# Mutating an antibody Fv against TusB

The target is the sulfurtransferase complex subunit TusB from *Methanobacterium*.

Target sequence (residues written without a prefix): MNIAFLVTKTPQEVSFKNFVQILKLYSDEHQIHLYLIGNGVYASVPGHDYTSLIAQDGTNLRISAFSGDLKARSISSSRMISSVEIFDNYDELVVDLMEKTDQVFSF

Starting Fv (heavy chain H: and light chain L:, each numbered sequentially): VH: EVQLVESGGGLVQPDGSLRLSCAVSGYTFSSYDRMNWIRQTPGKGLEWVASVNSSGYAQYNPSVKGRITISRDGSKNTFYLQMNSLRAEDTAVYYCAKRKSRFSDPRLDVWGQGTLVTVSS VL: DIQLTQSPSSLSASVGDRVTITCRASKSLSSKKYNYLNWYQQKPGRAPKLLIYAASTLQSGVPSRFSGSGSGTHFTLTISSLQPEDFATYYCQQSWGLPFTFGQGTKVEIK

Every structure and binding effect described here is predicted by computer, and none has been measured in a laboratory.

## H:F103V and L:G97R

Q: What happens when H:F103V in CDR-H3 is paired with L:G97R in CDR-L3?

A: The variant is predicted to bind better and becomes the current lead. The phenylalanine only grazes target D91 and V95, whereas the smaller valine rests against E92. The arginine brushes R62 and E85, where glycine has no lasting contact. Either mutation, or both, could be responsible.

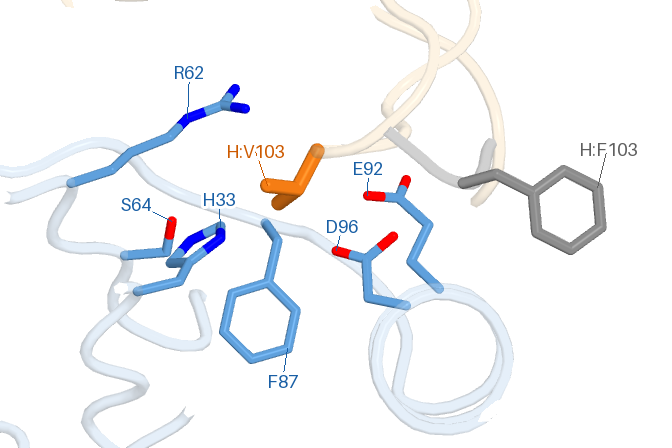
H:F103V near target R62, F87, E92 and D96, with the old binder overlaid on the new pose, the old side chain gray, the new one orange and target residues blue. Each close-up shows one of several predicted models, with close polar atoms joined by dashes; the description keeps to bonds found in a majority of the models.

## L:S31G

Q: What does removing a CDR-L1 side chain with L:S31G do?

A: The modelled interaction gets stronger, and the mutation is kept. The position itself merely trades a faint contact with K100 for one with E99. Nearby, however, the L:Y34 backbone gains a hydrogen bond to E99, and L:Y36 both hydrogen-bonds to that glutamate and lies against it. Glycine's flexibility may let the loop settle around E99.

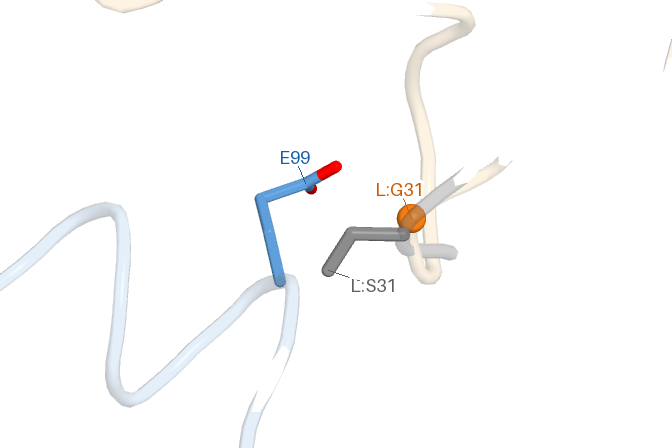
L:S31G beside target E99, with the old binder overlaid on the new pose.

## L:S30K

Q: And if L:S30K adds a positive charge next door?

A: Predicted binding is essentially unchanged, so the current lead stands. Neither serine nor lysine engages the target steadily. Framework residue H:K65 loses its hold on S82, at no apparent cost.

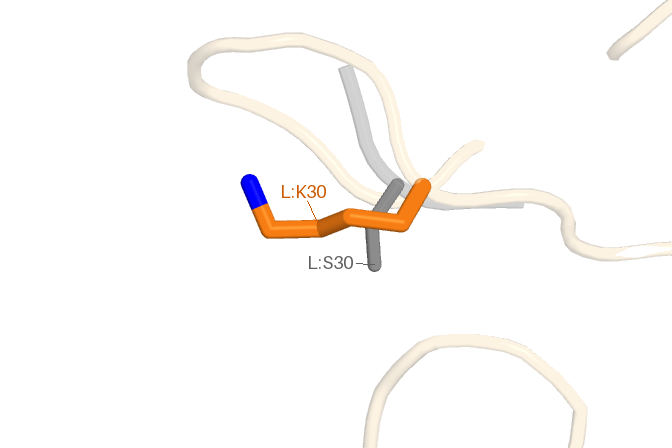
L:S30K, with no target residue close enough to draw.

## H:S31N, H:R34Y, H:S104T and L:Y36D

Q: How do H:S31N and H:R34Y in CDR-H1 combine with H:S104T in CDR-H3 and L:Y36D in CDR-L1?

A: This is a poorer predicted binder, and it is set aside. H:R34Y exchanges a salt bridge with D88 for a hydrogen bond to the I86 backbone. L:Y36D leaves E99 and K100 to pair with R62, H:S104T moves from V95 to D96 and K100, and H:N31 makes only glancing contacts. The whole pose shifts, and H:N53 loses its hydrogen bond to S67, so no single mutation can be blamed.

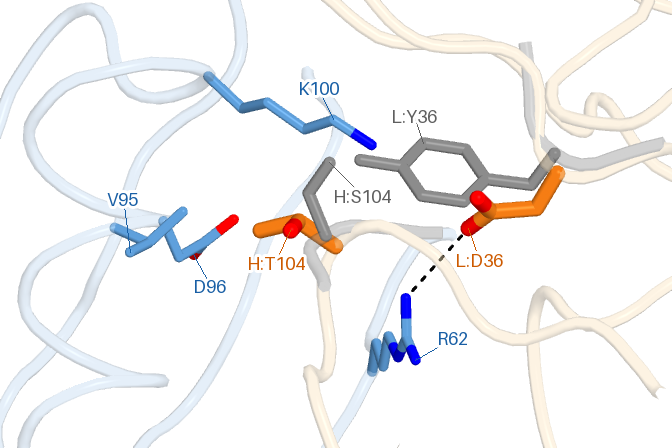
L:Y36D and H:S104T among target R62, V95, D96 and K100, with the old binder overlaid on the new pose.

## H:R34K and L:S30K

Q: What follows from the charge-preserving H:R34K, together with L:S30K?

A: The modelled interaction gets much weaker, and the current lead stays. Lysine keeps the salt bridge to D88 but lacks arginine's contact with I86. Elsewhere, H:Q59 gains contact with E85, while L:Y36 no longer lies against E99. Since L:S30K alone is neutral, suspicion falls on H:R34K.

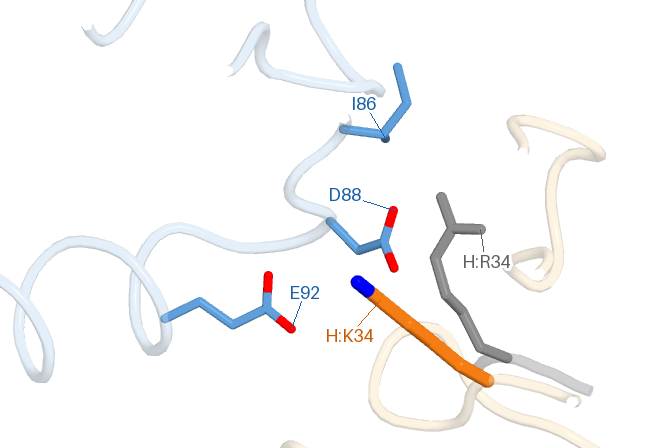
H:R34K with target I86, D88 and E92.

## H:Y57L

Q: How does H:Y57L, an aromatic-to-aliphatic swap in CDR-H2, fare?

A: It is predicted to bind worse and is dropped. Tyrosine nestles among S67, L70, K71, I75, S76 and I86, hydrogen-bonding to the backbones of K71 and I75. Leucine reaches only S67, L70 and S76, and its side chain cannot form hydrogen bonds. The site seems to reward both ring and hydroxyl.

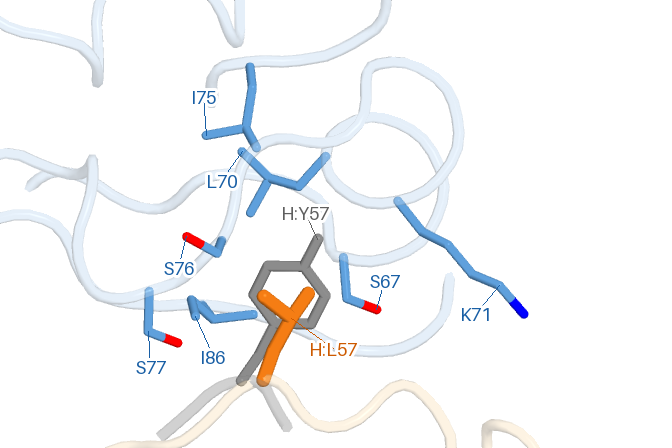
H:Y57L among target S67, L70, K71, I75, S76, S77 and I86.

## H:N53R

Q: What if H:N53R puts a long, positive side chain into CDR-H2?

A: The result is a far poorer predicted binder, which is not kept. Asparagine hydrogen-bonds to S67 and D88. Arginine gives up S67 but forms salt bridges with D88 and E92 and bonds to the I86 backbone. Meanwhile, H:Y57 and H:Q59 lose their hydrogen bonds to the backbones of K71 and I86, respectively. Disturbing these neighbours probably costs more than the new charge pairs return.

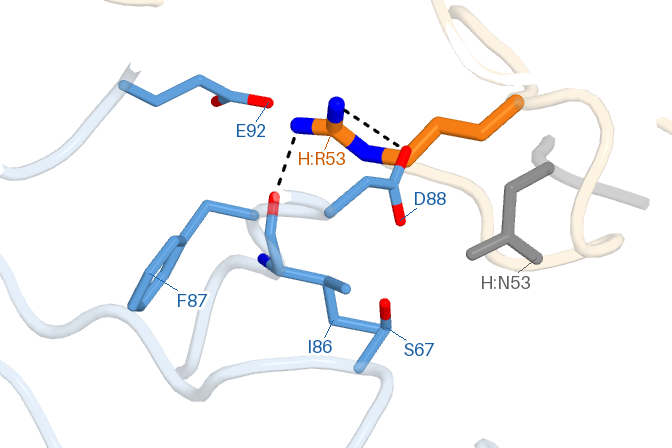
H:N53R with target S67, I86, F87, D88 and E92.

## H:S31N and H:R34K

Q: What does H:R34K do in the company of H:S31N?

A: The pair is predicted to bind worse, leaving the current lead in place. Here lysine only skims I86 and D88, and the salt bridge is gone. H:N31, like the serine before it, hardly engages the target, so the lysine is the likelier cause.

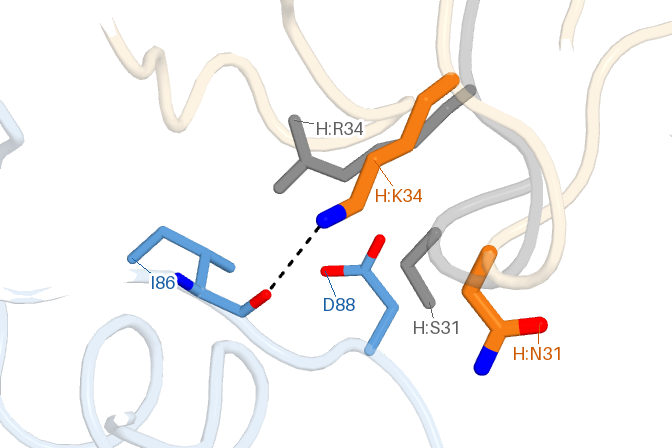
H:R34K and H:S31N with target I86 and D88.

## L:Y36R

Q: How does the target respond to a positive charge from L:Y36R?

A: The modelled interaction weakens, so tyrosine stays. It hydrogen-bonds to E99 and lies against both E99 and K100. Arginine loses those contacts and brings its charge close to K100, which probably repels it.

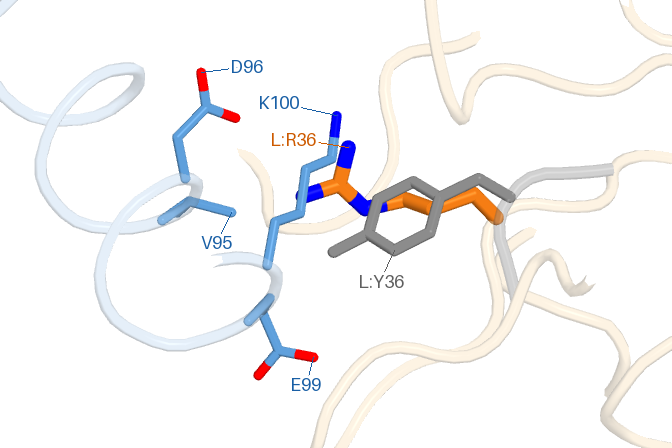
L:Y36R near target V95, D96, E99 and K100.

## H:R34W and L:K32F

Q: Suppose H:R34W and L:K32F turn two positive residues aromatic: what then?

A: The variant is predicted to bind far worse and is discarded. Tryptophan still meets I86 but offers D88 a hydrogen bond in place of a salt bridge. In CDR-L1, lysine's contacts with E99 and T101 give way to phenylalanine's with target Q31, I32, H33 and R62. The pose shifts, and the effects of the two mutations cannot be separated.

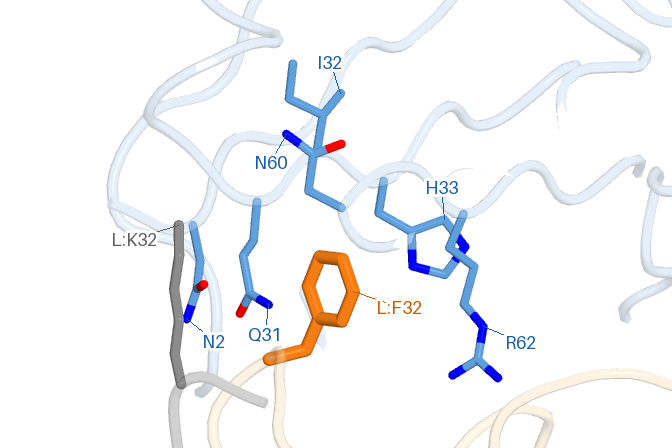
L:K32F near target Q31, I32, H33 and R62, with the old binder overlaid on the new pose.

## H:S31N, H:S55E, L:S30K and L:F100W

Q: What comes of combining H:S31N and L:S30K with H:S55E in CDR-H2 and L:F100W in CDR-L3?

A: This is a better predicted binder, and all four mutations enter the current lead. H:S55 scarcely reaches K71, whereas glutamate lies along it and forms a salt bridge. H:N31 only brushes D88 and N89, and neither L:K30 nor L:W100 holds a target contact. The new charge pair is the most plausible explanation, though no variant isolates it.

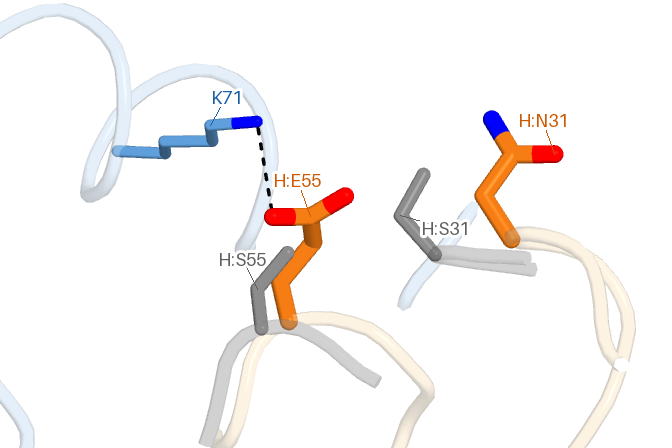
H:S31N and H:S55E with target K71.

## H:Y57L in the updated lead

Q: How does H:Y57L behave in this new setting?

A: The modelled interaction becomes far weaker, and tyrosine is retained. Leucine touches just S67 and I86, giving up L70, K71 and S76 along with the hydrogen bonds to the target backbone. Both settings therefore favor tyrosine.

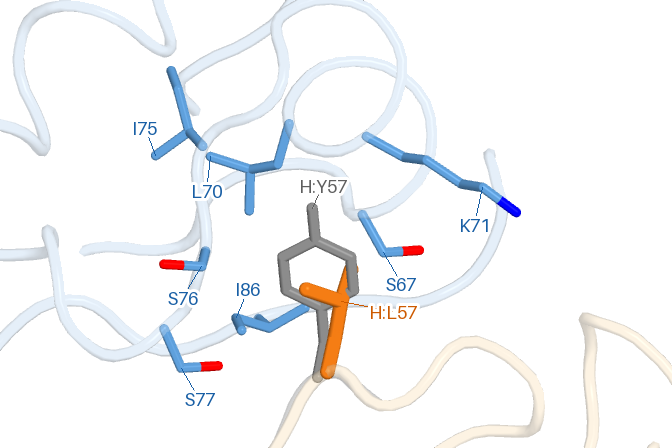
H:Y57L surrounded by target S67, L70, K71, I75, S76, S77 and I86.

## L:Y36D

Q: What about a negative charge from L:Y36D alone?

A: It is predicted to bind worse and is not adopted. Aspartate forms a salt bridge with K100 but abandons E99. With both charges now tried, a neutral ring that spans E99 and K100 appears to suit this mixed patch better than either.

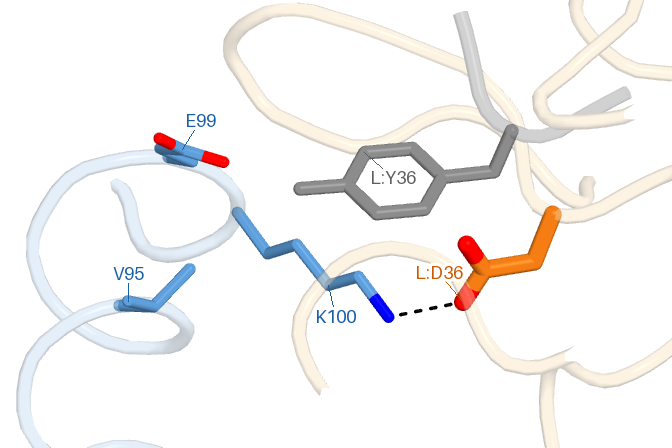
L:Y36D with target V95, E99 and K100.

## H:N31S, H:Y57W, L:Y36D and L:S95D

Q: Where do H:N31S, H:Y57W, L:Y36D and the CDR-L3 mutation L:S95D take the design?

A: They give a much poorer predicted binder, so the current lead holds. Tryptophan contacts L70, K71, I75 and S76 without tyrosine's hydrogen bonds. L:D36 leaves E99 and K100 for a salt bridge with R62, which L:D95 also grazes, and the H:S31 backbone bonds to N89. The pose shifts, and H:E55 no longer rests on K71, nor H:S104 on V95. The loss cannot be assigned to one mutation.

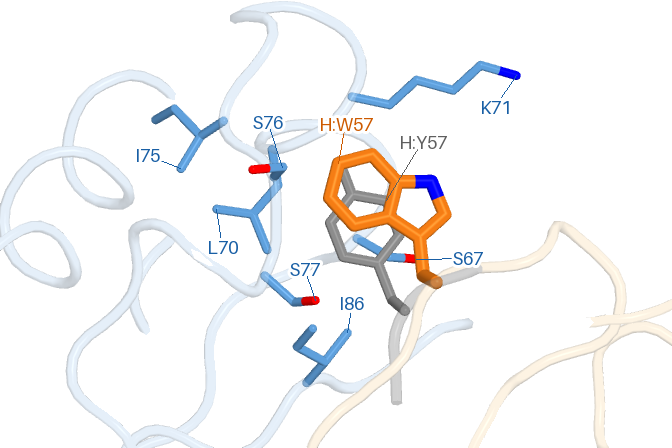
H:Y57W among target S67, L70, K71, I75, S76, S77 and I86.

## H:R34K

Q: What does H:R34K do by itself?

A: The variant is predicted to bind far worse, and arginine stays. Both residues form a salt bridge with D88, and lysine also lies against it, so the contacts do not explain the drop. Arginine's broad guanidinium group may offer the carboxylate better geometry.

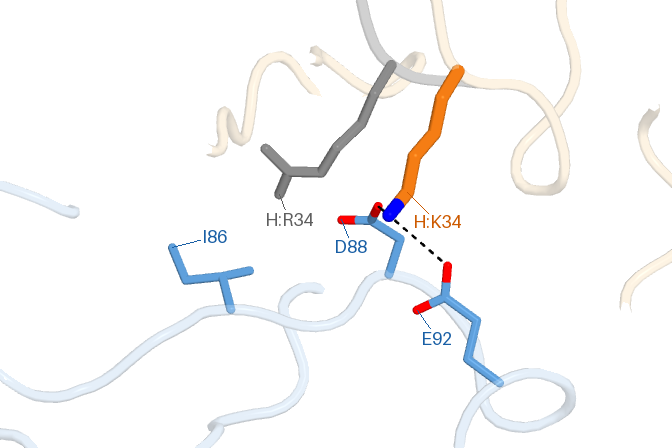
H:R34K beside target I86, D88 and E92.

## The resulting design

The best design carries H:S31N, H:S55E, H:F103V, L:S30K, L:S31G, L:G97R and L:F100W. It is predicted to bind far better than the starting Fv, with a confidently modelled interface.

Its sequence: VH: EVQLVESGGGLVQPDGSLRLSCAVSGYTFSNYDRMNWIRQTPGKGLEWVASVNSEGYAQYNPSVKGRITISRDGSKNTFYLQMNSLRAEDTAVYYCAKRKSRVSDPRLDVWGQGTLVTVSS VL: DIQLTQSPSSLSASVGDRVTITCRASKSLKGKKYNYLNWYQQKPGRAPKLLIYAASTLQSGVPSRFSGSGSGTHFTLTISSLQPEDFATYYCQQSWRLPWTFGQGTKVEIK

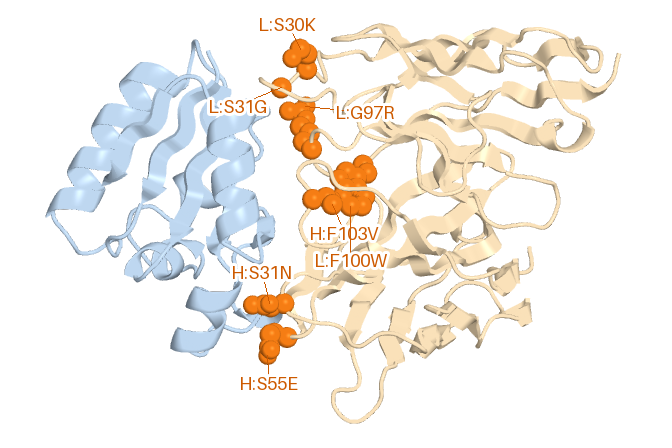
The whole final complex, with the target pale blue, the binder pale orange and side chains that differ from the start as orange spheres.

## What TusB wants from a binder

On the heavy chain, the predictions favor arginine at H:34 to pair with D88, a compact asparagine at H:53 to link S67 and D88, and tyrosine at H:57 to fill the site around L70 and bond to its backbone. Glutamate at H:55, facing K71, and valine at H:103, against E92, also look useful, though each arrives with other mutations.

On the light chain, they favor a CDR-L1 loop gathered around E99 and K100, with glycine at L:31 and tyrosine at L:36. Position L:30 tolerates serine or lysine.

They argue against replacing H:R34, even with lysine, and against arginine at H:53, leucine at H:57 or either charge at L:36. Every combination noted as shifting the pose is a poorer predicted binder, and a new salt bridge looks worthwhile only when the existing hydrogen bonds and packing survive.